User: The target is an MmcQ/YjbR family DNA-binding protein from Pseudomonadota.

Target sequence: MSRAAPDNSFKPTAQSLRDWPEAYRQMDVAAVKEHCSGYPGASSKLYGPPSNILVYYVGGRKFAYFKTSEPEKWRFSVCTSSERFLELTDVPGIKPARYLAKFRWVTIVDVGTVPADYLQELITWSYTKALSGLSKRQQSAIAGKRPNNSFKPKPLRGPAQFRR

Starting minibinder: QLLRFSEEELEELAFQFTDFLFENGYGPSSSGESREAILARLARFFESQGINLSPEEIRAFLDYLMDDQ

Structure prediction before any mutation:
């Protein structure tokens, strides 16, 4: 099999992850948290000590989580496709997620080692998979049927705007 | 090995089991736990879900989850 497509679309593989220059933009933990929170219908739950896990949900289904304590503090887990699972788990610092590896979850020990565009693609896939597992009614409510990307939140007008 | 659950149902049970672990203080870093301890947690989990499995079925479920590890 070809190791990497040399010049067309930017489609990272396990091999390309090892070869990517340090100059590629990367996300730190704060950026990943902000990204996960930005998906339609996304929420989070912090399970404090002794569990120490921060989980991101859509409609009650998890799509990503961080470990919030040592060792490997801030290691990050997401669901992937079967093909990507095999490629990713050959990369140092990326391993099968405990209990969920059968379902193609991986754990990235340090998110800063993954190029930002690739990591965002992984998270989007995981979110979309979780969303697709919800009822059609839930999916419609979350998507809102509005095609704009808007978080054009209405300015808060004060309590009178929320009398319901 | 009992396969009275579809693959989708097994995935859902695994998701719910991980939530159960988180709720009860067993994060993913509990990798040092004995197999016996993990099986006990699975038994408690299935009981909490109203799912009556034999010890053999519980062991089969754990082996299914850990087969890729």
């Amino acid at each position: 099999m070809s190791r990497a497509a040399p010049d067309n679309s930017f489609k990272p593989t396990a091999q390309s992850l090892r070869d990517w220059p340090e100059a590629y933009r990367q996300m730190d933990v704060a950026a990943v948290k902000e990204h996960c929170s930005g998906y339609p219908g996304a929420s989070s739950k912090l399970y404090g000590p002794p569990s120490n896990i921060l989980v991101y949900y859509v409609g009650g289904r998890k799509f990503a989580y961080f470990k919030t304590s040592e060792p490997e503090k801030w290691r990050f887990s997401v669901c992937t496709s079967s093909e990507r699972f095999l490629e990713l788990t050959d990369v140092p610092g990326i391993k099968p997620a405990r209990y969920l590896a059968k379902f193609r979850w991986v754990t990235i020990v340090d998110v800063g080692t993954v190029p930002a565009d690739y990591l965002q693609e992984l998270i989007t896939w995981s979110y979309t998979k979780a969303l697709s597992g919800l009822s059609k009614r839930q999916q419609s409510a979350i998507a809102g049927k509005r095609p704009n990307n808007s978080f054009k939140p209405k300015p808060l007008r004060g309590p009178a705007q929320f009398r319901r | 090995q009992l396969l009275r659950f579809s693959e989708e149902e097994l995935e859902e049970l695994a998701f719910q089991f991980t939530d159960f672990l988180f709720e009860n203080g067993y994060g993913p870093s509990s990798s040092g736990e004995s197999r016996e301890a993990i099986l006990a947690r699975l038994a408690r989990f299935f009981e909490s879900q109203g799912i009556n499995l034999s010890p053999e079925e519980i062991r089969a479920f754990l082996d299914y989850l850990m087969d890729d590890q």

Expert: All structures and outcomes here are computed predictions, untested by experiment.

User: Binder Leu65, in helix 3, rests against target Phe103. What does L65Y do?

Expert: Predicted affinity decreases sharply. Tyrosine still meets Phe103, but the binder shifts and loses packing on target Tyr99 and Lys102, suggesting the ring is too bulky.

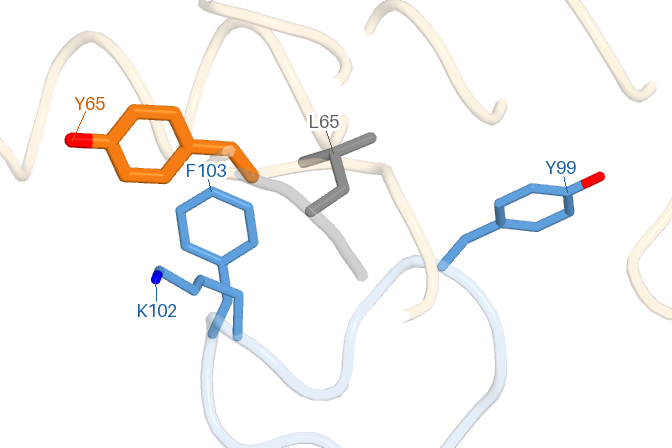
L65Y near target Tyr99, Lys102 and Phe103, with the old side chain gray, the new orange and target residues blue. Dashes in these pictures mark polar contacts in a single prediction; the text follows the consensus of the predictions, so the two can differ.

User: And E23D? Binder Glu23, in helix 1, lies against target Tyr47.

Expert: It is predicted to be very harmful. Aspartate forms a salt bridge with target Lys45 but leaves Tyr47, perhaps being too short to cover the ring.

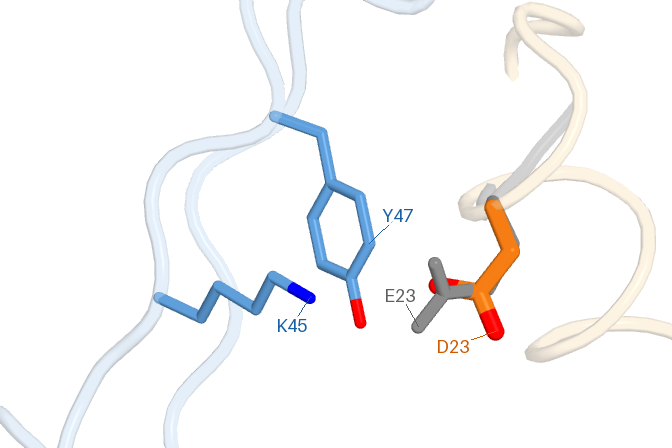
E23D with target Lys45 and Tyr47.

User: Binder Glu11, in helix 1, touches target Phe103 and forms a salt bridge with target Lys129. How does E11R fare?

Expert: Predicted affinity decreases. Arginine keeps the Phe103 contact, but a positive side chain cannot pair with Lys129, which likely explains the loss.

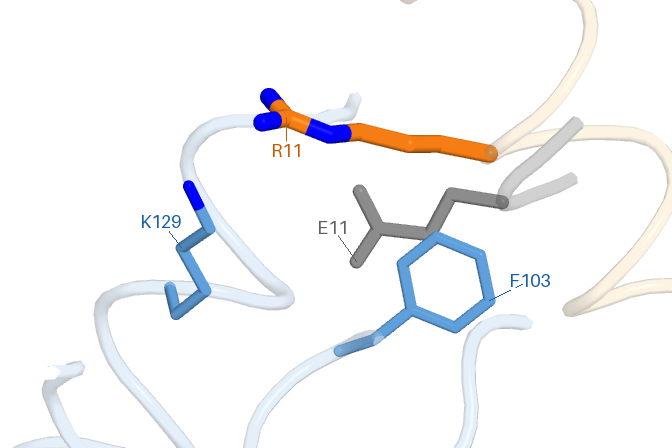
E11R with target Phe103 and Lys129.

User: What about A14E, where helix 1 sits against target Phe103?

Expert: Predicted affinity decreases steeply. Glutamate hydrogen-bonds to target Trp105, but the pose moves and binder Phe15 loses target Leu100 and Trp105. This greasy spot probably suits something small and uncharged.

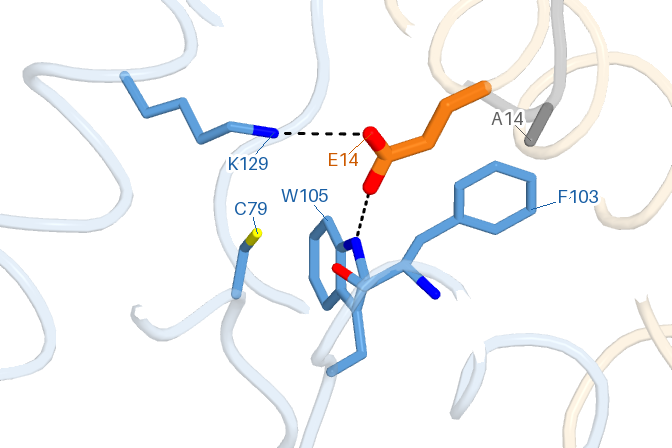
A14E with target Phe103, Trp105 and Lys129.

User: Binder loop residue Ser30 only grazes target Arg98. Does S30K matter?

Expert: The change is predicted to be harmless, with no gain either. Lysine stays just as peripheral, so the running best remains the starting design.

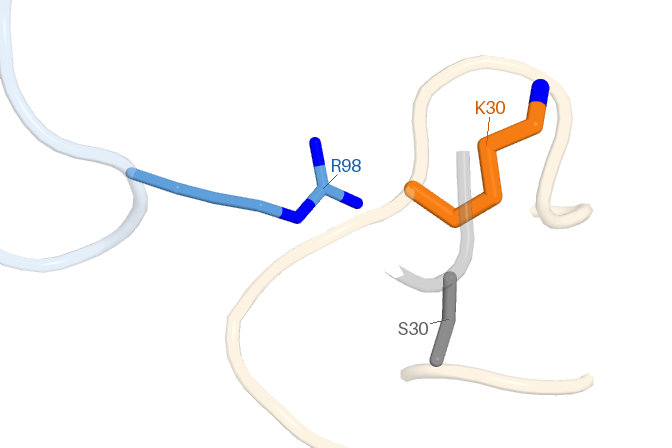
S30K with target Arg98.

User: What of E7D+E11D? In helix 1, Glu7 brushes target Phe103, while Glu11 contacts it and target Lys129.

Expert: The pair is predicted to be very harmful. Binder Asp7 has no lasting contact, and Asp11 keeps Phe103 but loses the salt bridge. Shorter reach may be responsible, though neither change is tested alone.

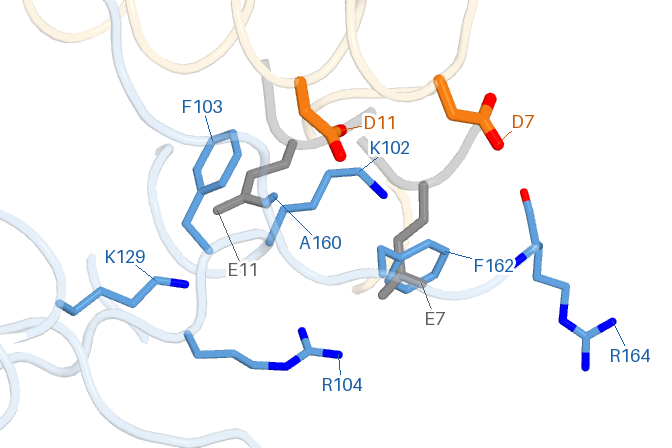
E7D+E11D with target Lys102, Phe103 and Lys129.

User: Suppose E23G removes the side chain lying on target Tyr47?

Expert: Predicted affinity decreases greatly. Glycine makes a backbone hydrogen bond with target Pro50, but the binder moves and its Asp19 loses a hydrogen bond to target Tyr57. As with aspartate, the lost Tyr47 packing seems costly.

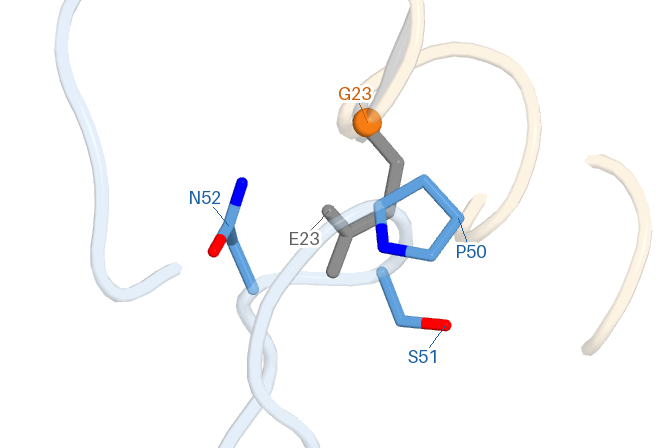
E23G with target Pro50, Ser51 and Asn52.

User: How about E11Y+Y64W? Binder Glu11 pairs with target Lys129, and Tyr64, in helix 3, leans on target Lys102 and Phe103.

Expert: This mutant is predicted to be harmful. Both new rings touch Lys102, and binder Tyr11 keeps Phe103, but the Lys129 bridge goes and helix 1 loses packing on target Tyr99. Either change could be responsible.

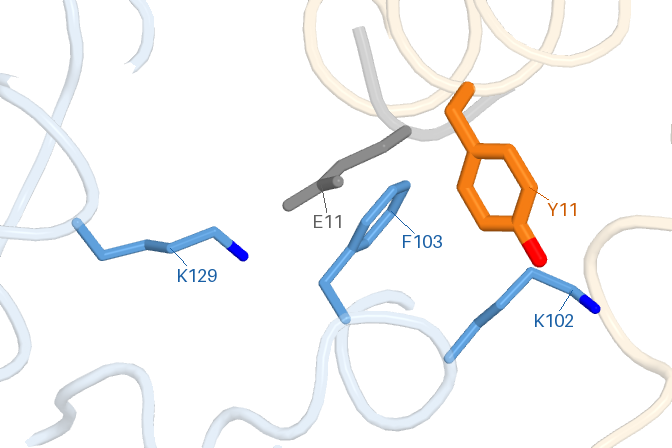
E11Y with target Lys102, Phe103 and Lys129.

User: In the binder's tail, Asp67 skims target Lys102 and Asp68 has no stable partner. What happens with D67L+D68W?

Expert: Predicted affinity holds about level, and the mutant is not kept. Leucine remains marginal, while tryptophan settles on target Phe85, Ala101 and Lys102. The contacts don't explain why this brings no gain.

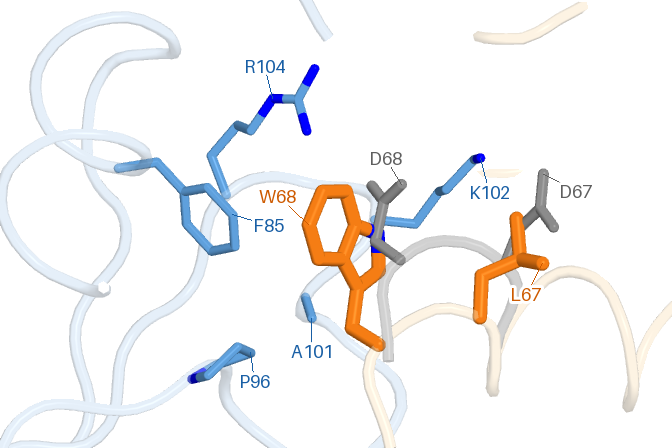
D67L+D68W with target Phe85, Ala101 and Lys102.

User: And D19Y+L65F? Asp19, in helix 1, bonds to target Tyr57 and Lys62, and binder Leu65 touches target Phe103.

Expert: Predicted affinity decreases. Tyrosine trades those polar bonds for target Ile53, phenylalanine stays on Phe103, and the pose shifts, breaking salt bridges to target Lys129 and Arg61. Lost charge and added bulk may both contribute.

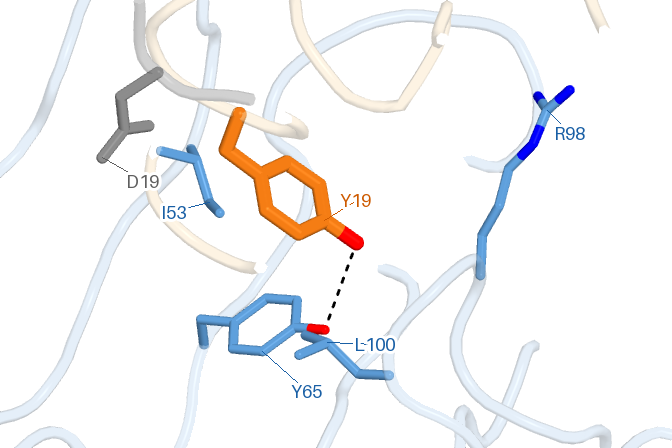
D19Y with target Ile53, Tyr65, Arg98 and Leu100.

User: Phe17, in helix 1, sits against target Tyr99. What does F17A do?

Expert: It is predicted to be very harmful. Alanine makes no sustained target contact, so the aromatic packing appears important.

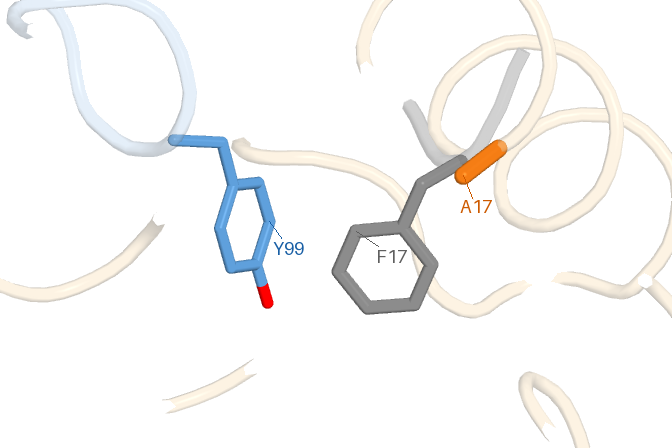
F17A with target Tyr99.

User: What about A14E+D67M, at binder positions touching target Phe103 and grazing target Lys102, respectively?

Expert: Predicted affinity decreases sharply, and the pose is too uncertain to read contacts from. A14E is the likelier cause, given its result alone.

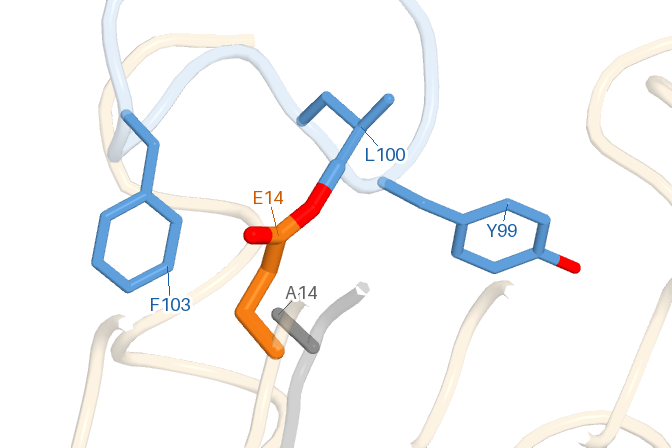
A14E with target Tyr99, Leu100 and Phe103.

User: Binder loop residue Tyr26 brushes target Ser51, and terminal Gln69 has no regular contact. How does Y26M+Q69E fare?

Expert: The pair is predicted to be harmful. Methionine still brushes Ser51 and glutamate reaches target Arg98, so the contacts offer no clear reason.

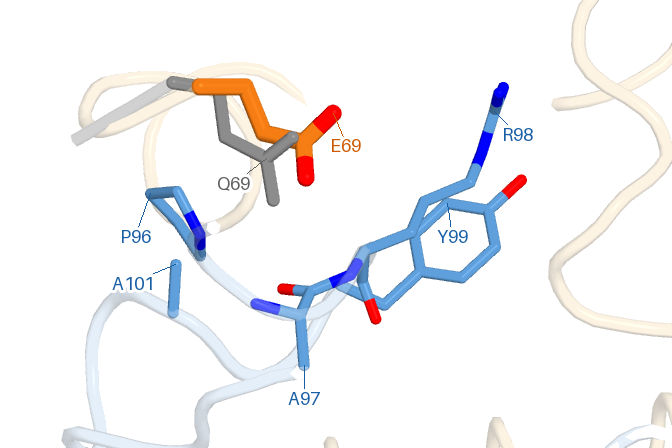
Q69E with target Ala97, Arg98 and Tyr99.

User: And G27D+S29E? In that binder loop, Gly27 skims target Ser51 and Ile53, and Ser29 skims target Arg75 and Arg98.

Expert: Predicted affinity increases greatly, making this the running best. Aspartate forms salt bridges with target Lys67 and Arg75. Glutamate lies against Arg75 and Arg98 and hydrogen-bonds to target Thr107 and the Arg98 backbone. Binder Pro28 moves from Ile53 to target Tyr99. The acids probably complement this basic patch, though their shares cannot be separated.

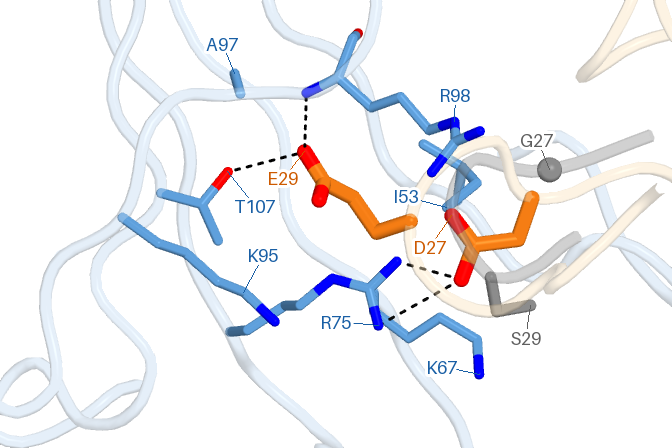
G27D+S29E with target Lys67, Arg75, Arg98 and Thr107.

User: Binder Asp67 now forms a salt bridge with target Lys102. What does D67Q do?

Expert: It is predicted to be harmless but no better, and is not kept. Glutamine hydrogen-bonds to Lys102 instead, so the charge seems dispensable.

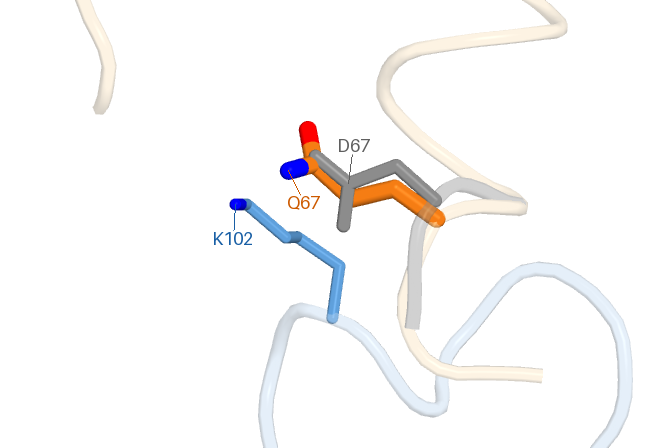
D67Q with target Lys102.

User: How about E11Q+P28Y? Binder Glu11 pairs with target Lys129, and Pro28 rests on target Tyr99.

Expert: Predicted affinity decreases. The new tyrosine hydrogen-bonds to target Tyr65 and touches target Arg98 and Tyr99, while glutamine keeps only target Phe103. The missing salt bridge may be the cost, as may losing proline's stiffness.

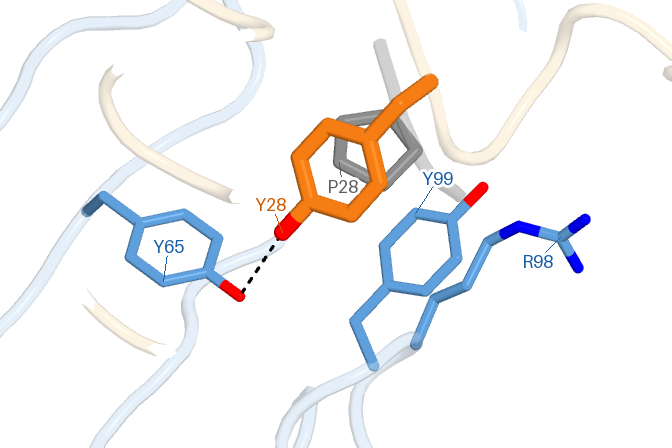
P28Y with target Tyr65, Arg98 and Tyr99.

User: In the running best, Asp68 touches target Ala101. What about D68F?

Expert: The change is predicted to be helpful and joins the running best. Phenylalanine nestles against target Phe85, Pro96 and Ala101, and a backbone hydrogen bond forms with target Arg104. This nonpolar patch likely suits a ring better than a charge.

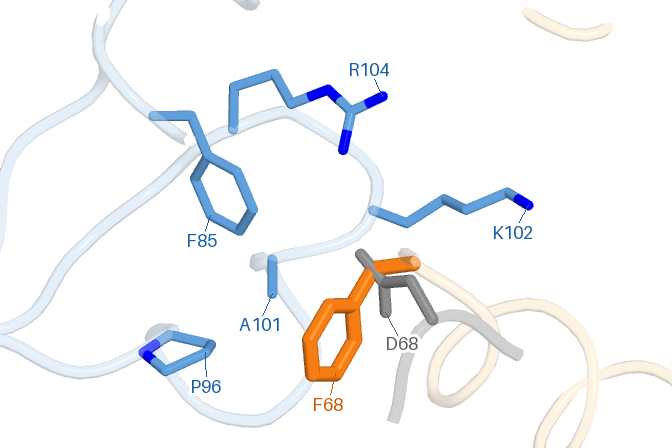
D68F with target Phe85, Pro96, Ala101 and Arg104.

User: And E11D+F68W, altering that ring and the binder's partner for target Lys129?

Expert: Together they are predicted to be harmful. Tryptophan keeps the ring's contacts and adds target Lys102, but aspartate again misses Lys129. That loss is a plausible cause, and tryptophan's own effect is unresolved.

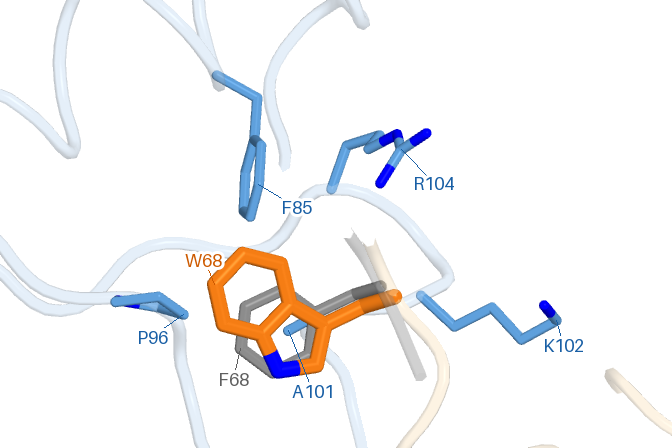
F68W with target Phe85, Pro96, Ala101 and Lys102.

User: Binder Asp27 pairs with target Lys67 and Arg75, and binder Asp67 has a backbone hydrogen bond with target Lys102. What does D27P+D67I do?

Expert: Predicted affinity decreases. Proline swaps the salt bridges for a backbone hydrogen bond with target Arg98, binder Glu29 loses its hydrogen bonds, and isoleucine merely rests on Lys102. The disrupted acidic loop is the likelier cause, since binder position 67 tolerates glutamine.

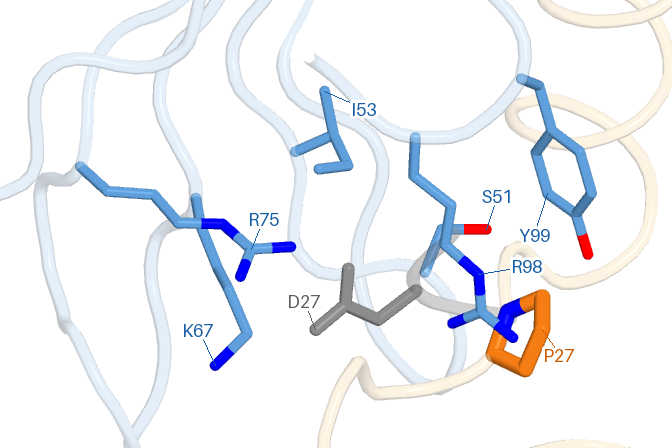
D27P with target Lys67, Arg75 and Arg98.

User: Which design is best overall?

Expert: G27D+S29E+D68F, with a confidently modelled interface and predicted affinity far above the start.

Final sequence: QLLRFSEEELEELAFQFTDFLFENGYDPESSGESREAILARLARFFESQGINLSPEEIRAFLDYLMDFQ

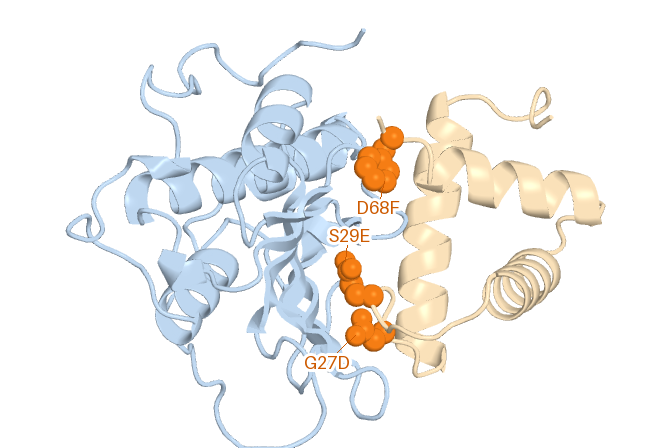
The final complex, with the target pale blue, the binder pale orange and changed side chains as orange spheres.

User: What does this target want from a binder?

Expert: The predictions favor a nonpolar core surrounded by well-placed acids. Binder Phe17 covers target Tyr99, while small Ala14 and aliphatic Leu65 fit against target Phe103. Binder Phe15 and Phe22, never varied, pack around target Trp105 and Tyr47, respectively. In the tail, Phe68 suits the patch at target Phe85, Pro96 and Ala101.

Among the binder's acids, the predictions favor glutamate's length at 11, for target Lys129, and at 23, for target Tyr47. Asp19 serves target Tyr57 and Lys62, and Asp27 with Glu29 matches target Lys67, Arg75 and Arg98.

Binder positions 30 and 67 look more forgiving. The predictions argue against shortening the side chains at 11, 17 or 23, removing the acids, putting glutamate at 14 or crowding 65 with a ring, even where doing so adds a new contact.